# A Nanobody Against a Helix-Turn-Helix Protein: Sixteen Residues of Chemistry on One Small Site

The target is a helix-turn-helix protein from Oscillospiraceae, a member of a fold family best known for binding DNA. The binder is a nanobody. The site mixes small polar residues (Thr18, Ser21, Ser27, Ser29), greasy ones (Val22, Met30, Val45), an imidazole (His28) and an acid (Asp33), with Gly25, Val26 and Ala39 nearby. The problem is to find side chains that satisfy this patchwork all at once.

Every structure and every binding outcome here is a computer prediction, not a measurement. Residues are numbered sequentially along each chain, so antibody numbering schemes do not apply. Both proteins have an Asp33, so each mention says whose it is. Each design is compared with the parent, the best design so far.

Target sequence: MVKILLKKVRWEKNWTVTKVSVMSGVSHSMISDIENEKAVPTINVLCAIARGLQVPVTDLFIDTNGIQGSTKTNVDQI

Starting binder, the first parent: QVQLQESGGGLVQAGGSLRLSCAASGSSISNKDAGWYRQAPGKQREFVAISWNGKTAYAGSVKGRFTISRDNAKNTVYLQMNSLEPEDTAVYYCNVREGDKSYWGQGTQVTVSA

The predicted pose of the binder on its target:
């Protein structure tokens, strides 16, 4: 449903996990667990990571059900 | 909660050495990220060194000159600073991280004279 794009954005910037950790204040283990899909970040964690990466937090996730966002998936008549 | 107190700062001539200490209290730091940052006058705080899970990483400007280490029995993290240059002059801050929680000391001044 929601896909975390942290690894993709980090690789596009050519940053190490350590640099993300340093810049965001989030522990190295938490960033690694998020990237390996072993943990789902809270909103606070994702926002901290976004500030560290200097990107909008919306770059770090996509809601596959939220494309065209204001509308619904198959229940677009409700 | 983790409380941090830095010590070991001071005035040193270029080429000299200092060892900074950061004593932690409130809980053990052995399983947490621990590191050092510095802030020179008029500049943003910058990363110096970090230690986690038996590993270390350094800013490029200090690599080969600075060494981070820990003493888990004393709940303390150290920064050995060798071959100091005037550009290393800053307030040095200890930082500990657990998840998204970040704890900071109050800082210790390091001044390197030419």
């Amino acid at each position: 449903m929601v896909k975390i794009l942290l690894k993709k954005v980090r690789w596009e910037k050519n940053w190490t996990v350590t640099k993300v950790s340093v810049m965001s204040g989030v522990s190295h283990s938490m960033i690694s667990d998020i990237e390996n899909e072993k943990a789902v970040p809270t909103i606070n964690v994702l926002c901290a990571i976004a500030r560290g990466l200097q990107v909008p937090v919306t770059d770090l996730f996509i809601d596959t059900n939220g494309i065209q966002g204001s509308t619904k998936t198959n229940v677009d008549q409700i | 909660q983790v409380q941090l107190q830095e010590s070991g700062g001071g005035l040193v001539q270029a080429g000299g050495s200092l060892r900074l200490s950061c004593a932690a209290s409130g809980s053990s730091i052995s399983n947490k990220d621990a590191g050092w940052y510095r802030q020179a006058p008029g500049k943003q705080r910058e990363f110096v060194a970090i230690s986690w899970n038996g590993k270390t990483a350094y800013a490029g400007s200090v690599k080969g000159r600075f060494t981070i280490s820990r003493d888990n029995a004393k709940n303390t993290v150290y920064l050995q600073m060798n071959s100091l240059e005037p550009e290393d002059t800053a307030v040095y801050y200890c930082n500990v991280r657990e998840g998204d929680k970040s704890y900071w000391g109050q800082g210790t001044q390091v001044t390197v004279s030419a």

## 1. Serine for Asp33

Say whether serine in place of the binder's Asp33, in CDR1, hurts or helps binding to the target.

Result: It hurts; binding is predicted to be worse, and the parent stays. In the parent, Asp33 packs against target Ser27 and His28, and its side chain hydrogen-bonds to the backbone of His28. Ser33 has no reliably modelled placement. Serine is shorter and uncharged, which probably makes it a poor replacement beside His28.

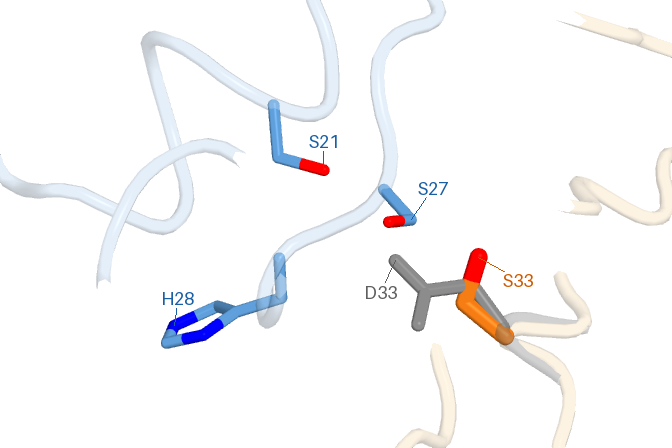
Serine in place of binder Asp33, with the old side chain gray, the new one orange and target Ser21, Ser27 and His28 blue; the variant is laid onto the earlier pose. Here and below, any dashes link polar atoms that lie close in one sampled model; some don't hold up in repeat predictions, and the text doesn't count them.

## 2. Threonine for Asp33, threonine for Lys101

Is the design with threonine in place of the binder's Asp33 and threonine in place of Lys101, in CDR3, worse at binding than the parent?

Result: Yes, it is predicted to be worse, so neither substitution is kept. Asp33 has the His28 and Ser27 contacts described above, while Lys101 makes only marginal contact with target Gly25. Neither threonine is placed with confidence. Losing the acid's charge may matter, but two changes came together and the blame cannot be divided here.

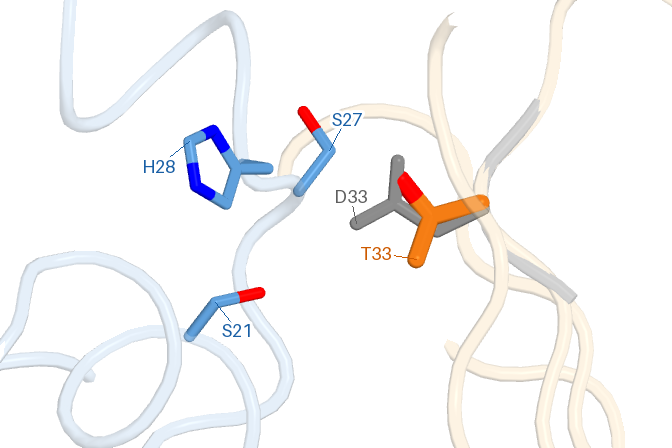
Threonine in place of binder Asp33, near target Ser21, Ser27 and His28, laid onto the earlier pose.

## 3. Arginine for Gly99

I would be grateful to learn whether arginine in place of Gly99, in CDR3, is expected to keep, gain or lose binding to the target.

Result: It is likely to gain binding, by a large predicted margin, and it becomes the parent. Gly99 already pairs its backbone with that of target Ser27, and Arg99 preserves this. The new side chain adds a hydrogen bond to Ser29, packing on Met30 and a salt bridge with the target's Asp33. The likely reason is opposite charge: a positive side chain now meets an acid that glycine could not reach.

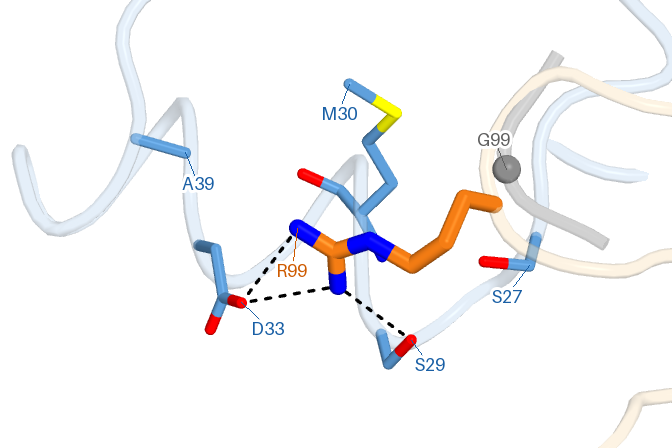
Arginine in place of Gly99, with target Ser27, Ser29, Met30, Asp33 and Ala39.

## 4. Lysine for Arg97, aspartate for Glu98

Claim: the design with lysine in place of Arg97 and aspartate in place of Glu98, both in CDR3, binds the target about as well as the parent. True or false?

Result: False; it is predicted to bind better, and both substitutions carry forward. On paper, Lys97 gives something up: Arg97's hydrogen bonds to the backbones of target Ser21 and Val22, and its packing on Val22. It keeps Gly25 and Ser27. Position 98 has no steady target contact either way, and Ile50 loses its packing on Val22. Meanwhile Arg99 gains a hydrogen bond to the backbone of Ser29, which may help offset the losses. The contacts do not settle which substitution matters.

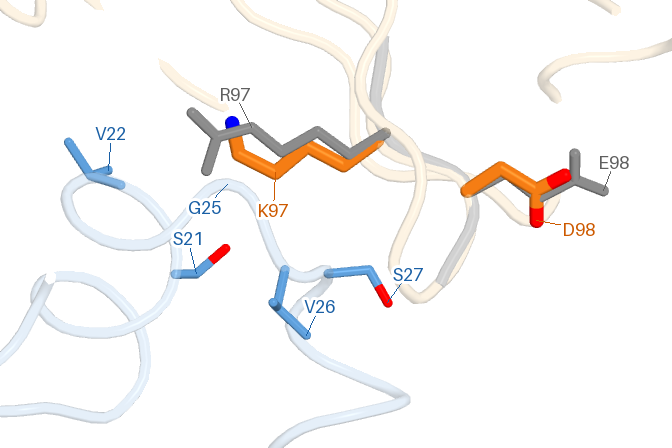
Lysine in place of Arg97 and aspartate in place of Glu98, with target Ser21, Val22, Gly25, Val26 and Ser27.

## 5. Leucine for Trp52, glycine for Asp100

Do leucine in place of Trp52, in CDR2, and glycine in place of Asp100, in CDR3, confer improved recognition of the target?

Result: No, recognition is predicted to worsen greatly, and the parent stands. Trp52 packs on target His28 and Asp100 packs on Val45; neither replacement has a trustworthy position in the model. Leucine lacks tryptophan's aromatic surface and glycine has no side chain at all, so either loss could contribute.

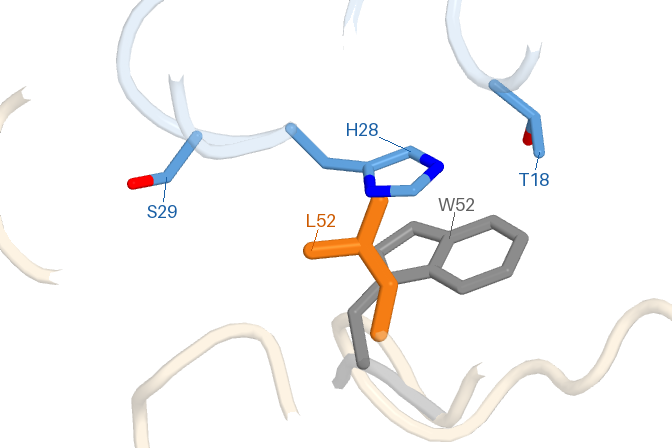
Leucine in place of Trp52, near target Thr18, His28 and Ser29, laid onto the earlier pose.

## 6. Glycine for Ala57, lysine for Arg99

If the binder carried glycine in place of Ala57, in CDR2, and lysine in place of Arg99, would its binding to the target get stronger?

Result: No, it is predicted to weaken severely instead, and the parent is unchanged. Ala57 only grazes target Thr18, and Gly57 loses even that. Lys99 retains backbone pairing with Ser27 and packing on Met30, but the hydrogen bonds to Ser29 and the salt bridge with the target's Asp33 disappear. Lysine is also positive, so charge alone seems insufficient here, though the paired change at 57 leaves some doubt.

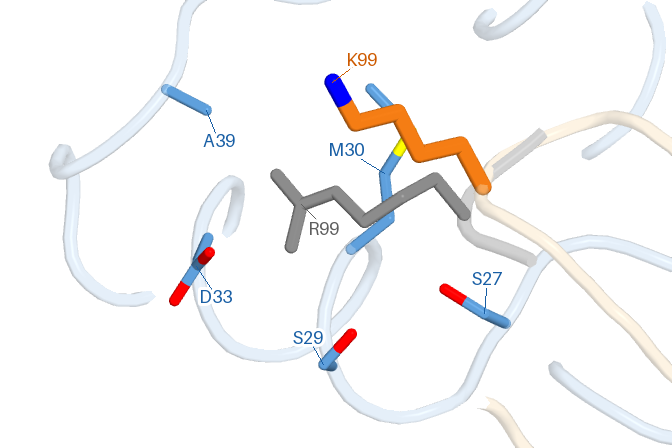
Lysine in place of Arg99, with target Ser27, Ser29, Met30, Asp33 and Ala39.

## 7. Serine for Asp33, methionine for Asp100

Say whether serine in place of the binder's Asp33 together with methionine in place of Asp100 hurts or helps binding to the target.

Result: The pair hurts, with a large predicted loss, and is set aside. In this parent, the binder's Asp33 hydrogen-bonds to Ser21 and His28, including the His28 backbone, and packs on Ser27 and His28. Asp100 packs on Val45. Neither new residue is confidently positioned. Serine's missing charge is a plausible factor, but methionine's share is unknown.

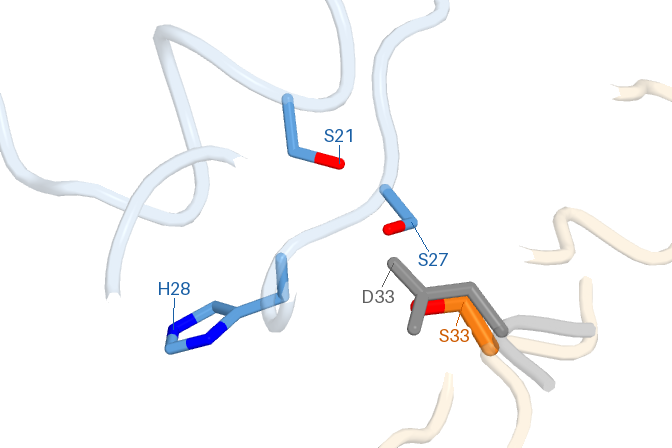
Serine in place of binder Asp33, with target Ser21, Ser27 and His28.

## 8. Glutamine for Trp52

Is the design with glutamine in place of Trp52 worse at binding than the parent?

Result: Yes, it is predicted to be far worse, and Trp52 remains. Yet Gln52 gains contacts: hydrogen bonds to target Thr18 and Ser21, and packing on Thr18 and His28. Its neighbors pay, as the binder's Asp33 loses a hydrogen bond and its packing with His28, and Ile50 loses its packing there too. Glutamine is polar and not aromatic, so it probably cannot replace tryptophan's broad surface against His28.

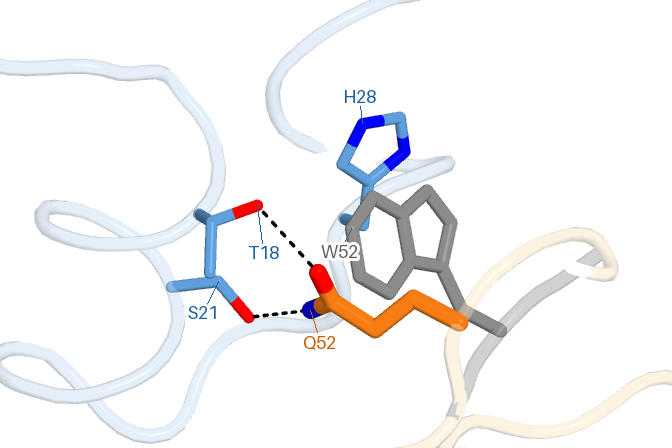
Glutamine in place of Trp52, with target Thr18, Ser21 and His28.

## 9. Serine for Arg99

I would be grateful to learn whether serine in place of Arg99 is expected to keep, gain or lose binding to the target.

Result: It is likely to lose binding, so the parent holds. The model also places the binder differently: Ser99 pairs its backbone with target Val17 and Thr18 instead of Ser27. The contacts with Ser29 and Met30 and the salt bridge with the target's Asp33 all vanish. Serine is small and neutral, so it has no charge to offer that acid.

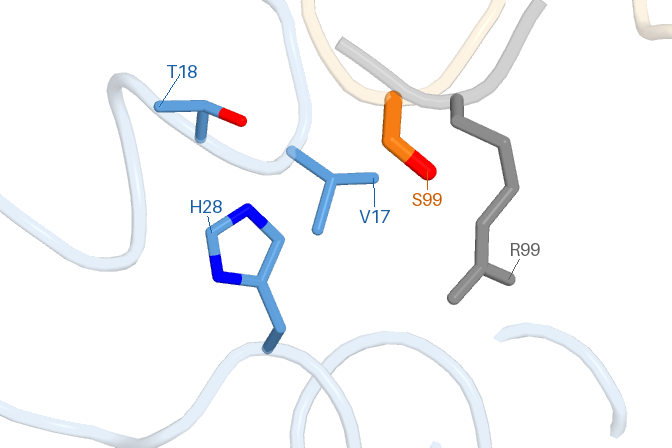
Serine in place of Arg99, with target Val17, Thr18 and His28; the old binder is laid onto the new pose.

## 10. Asparagine for Ile50, tyrosine for Arg99

Claim: the design with asparagine in place of Ile50, in CDR2, and tyrosine in place of Arg99 binds the target about as well as the parent. True or false?

Result: False; it is predicted to bind far worse, and neither substitution survives. Ile50 packs on target His28, while Arg99 holds Ser27, Ser29, Met30 and the target's Asp33. Neither replacement is modelled reliably. Asparagine swaps a greasy side chain for a polar one and tyrosine lacks arginine's positive charge; either could be responsible.

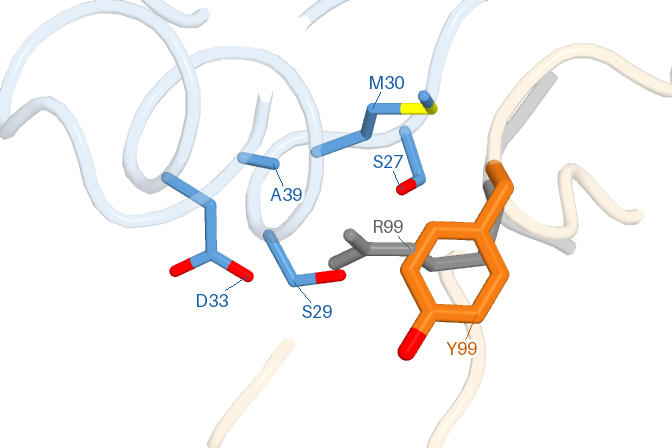
Tyrosine in place of Arg99, near target Ser27, Ser29, Met30, Asp33 and Ala39, laid onto the earlier pose.

## 11. Valine for Ile50, glutamate for Asp100

Do valine in place of Ile50 and glutamate in place of Asp100 confer improved recognition of the target?

Result: Yes, recognition is predicted to improve, and both substitutions enter the parent. The listed contacts do not explain why: Val50 packs on target His28 as Ile50 did, and Glu100 packs on Val45 as Asp100 did. Both changes are conservative, one greasy for greasy and one acid for acid, and the gain cannot be assigned to either.

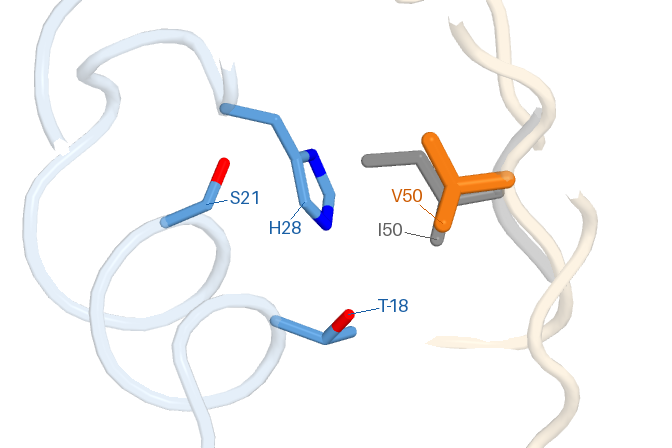
Valine in place of Ile50, with target Thr18, Ser21 and His28.

## 12. Alanine for Val50

If the binder carried alanine in place of Val50, would its binding to the target get stronger?

Result: No, it is predicted to weaken greatly instead, and Val50 stays. The binder takes up a different pose, in which Ala50 packs on target Trp11 rather than His28. Alanine is smaller than valine, and probably fills too little space against His28 to support the original arrangement.

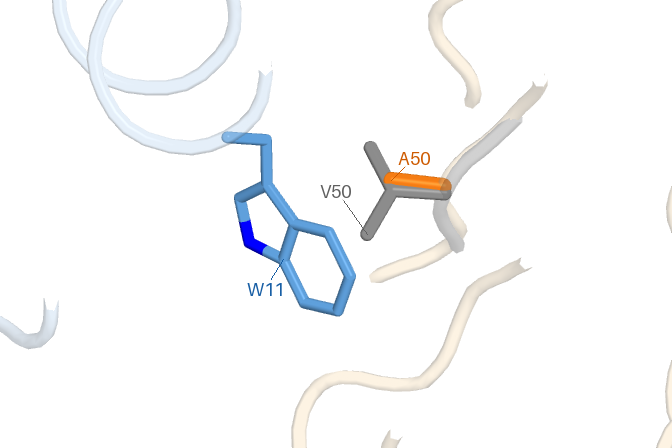
Alanine in place of Val50, with target Trp11; the old binder is laid onto the new pose.

## 13. Threonine for Val50, leucine for Arg99

Say whether threonine in place of Val50 together with leucine in place of Arg99 hurts or helps binding to the target.

Result: The combination hurts badly, by prediction, and the parent is retained. Val50's packing on target His28 and Arg99's contacts with Ser27, Ser29, Met30 and the target's Asp33 have no dependable successors in the model. Leucine is greasy but uncharged, so it cannot form the salt bridge; how much Thr50 adds to the damage is unclear.

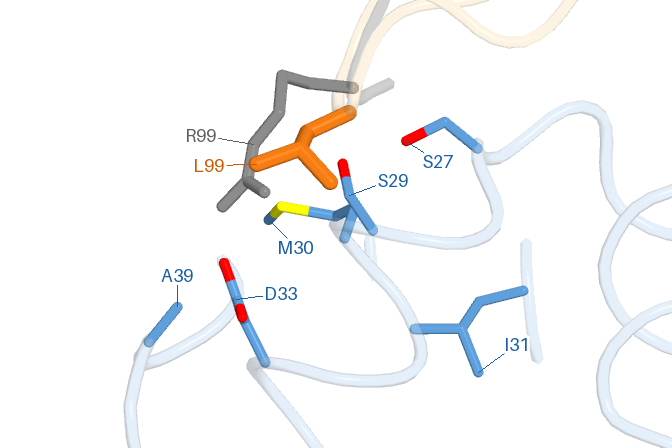
Leucine in place of Arg99, near target Ser27, Ser29, Met30, Ile31, Asp33 and Ala39, laid onto the earlier pose.

## 14. Proline for Arg99

Is the design with proline in place of Arg99 worse at binding than the parent?

Result: Yes, it is predicted to be far worse, and Arg99 stays. The pose shifts, and Pro99 keeps only the packing on target Met30. Backbone pairing with Ser27, the bonds to Ser29 and the salt bridge with the target's Asp33 are gone. Proline is uncharged, which by itself rules out that salt bridge.

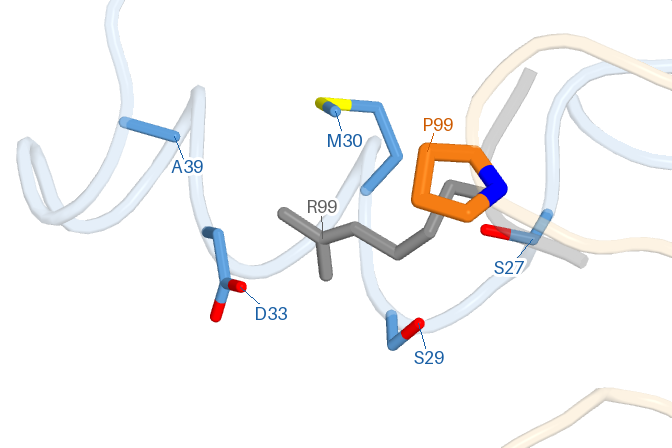
Proline in place of Arg99, with target Ser27, Ser29, Met30, Asp33 and Ala39.

## 15. Threonine for Lys101

I would be grateful to learn whether threonine in place of Lys101 is expected to keep, gain or lose binding to the target.

Result: It is likely to keep binding at about the same level, so the parent is not replaced. Thr101 touches target Gly25 as lightly as Lys101 did, and nearby Ser102 picks up a hydrogen bond to the backbone of Gly25. With so little contact at stake, the side chain's identity probably matters little here.

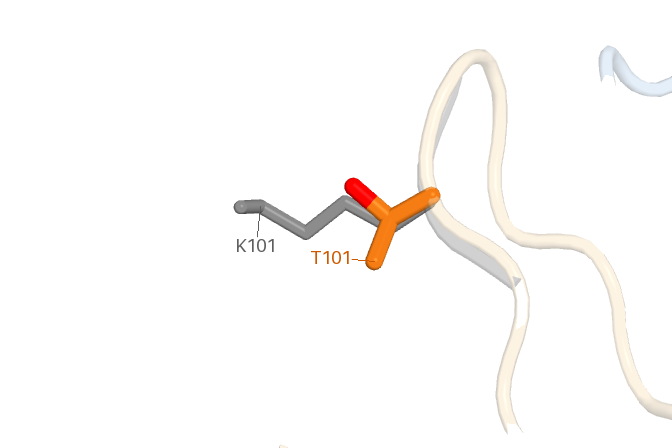
Threonine in place of Lys101, where no target residue is close enough to be drawn.

## 16. Serine for Asp33, phenylalanine for Trp52

Claim: the design with serine in place of the binder's Asp33 and phenylalanine in place of Trp52 binds the target about as well as the parent. True or false?

Result: False; it is predicted to bind far worse, and the parent stands. The binder's Asp33 hydrogen-bonds to target His28 and its backbone and packs on Ser27 and His28, where Trp52 also packs. Neither newcomer is placed with confidence. Phenylalanine is aromatic but smaller than tryptophan, so the loss may come from either position or both.

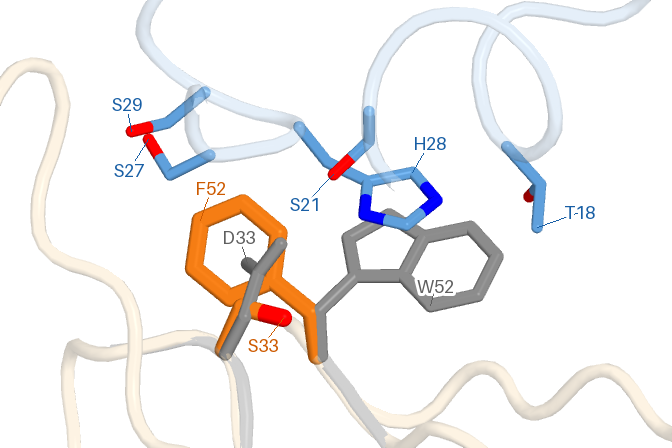
Serine in place of binder Asp33 and phenylalanine in place of Trp52, near target Thr18, Ser21, Ser27, His28 and Ser29, laid onto the earlier pose.

## The best design

The overall best is the design from problem 11, predicted to bind far better than the start. It carries Val50, Lys97, Asp98, Arg99 and Glu100.

Final binder: QVQLQESGGGLVQAGGSLRLSCAASGSSISNKDAGWYRQAPGKQREFVAVSWNGKTAYAGSVKGRFTISRDNAKNTVYLQMNSLEPEDTAVYYCNVKDREKSYWGQGTQVTVSA

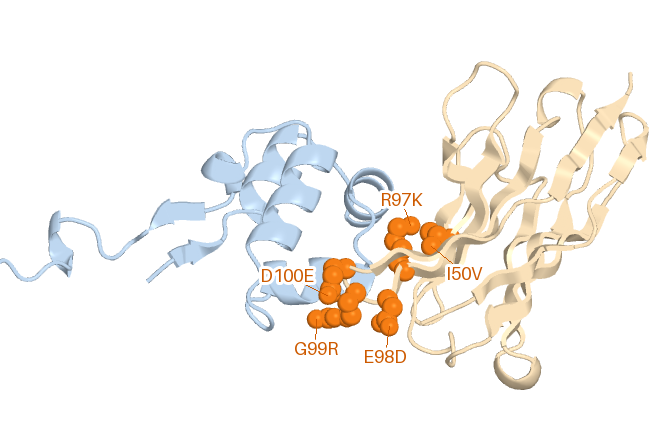
The whole final complex, target pale blue and binder pale orange, with the side chains that differ from the start as orange spheres.

## What this target wants from a binder

The predictions favor arginine at position 99 above all. It reaches the target's Asp33, Ser29 and Met30 while its backbone pairs with Ser27. Serine and proline fail there on their own; lysine, tyrosine and leucine fail only in company, so their individual costs are less certain.

Around His28, the predictions favor three cooperating side chains. Position 33 wants an acid: serine alone is worse, and threonine fails alongside a change at 101 that is neutral by itself in a later parent. Position 52 wants tryptophan: glutamine alone is far worse despite new hydrogen bonds, while leucine and phenylalanine were tested only in pairs. Position 50 wants a branched, greasy side chain: valine serves well, alanine is too small, and asparagine and threonine remain suspects rather than proven failures.

Lysine at 97 and an acid at 100, packing on Val45, suit the best design, though each arrived with a partner. Tyr37 and Phe47 pack on Val22 throughout the best design's interface but were never varied. Position 101 looks tolerant. What to avoid, then, is removing charge at 33 or 99, shrinking 50, or trading Trp52's aromatic surface for extra polar contacts.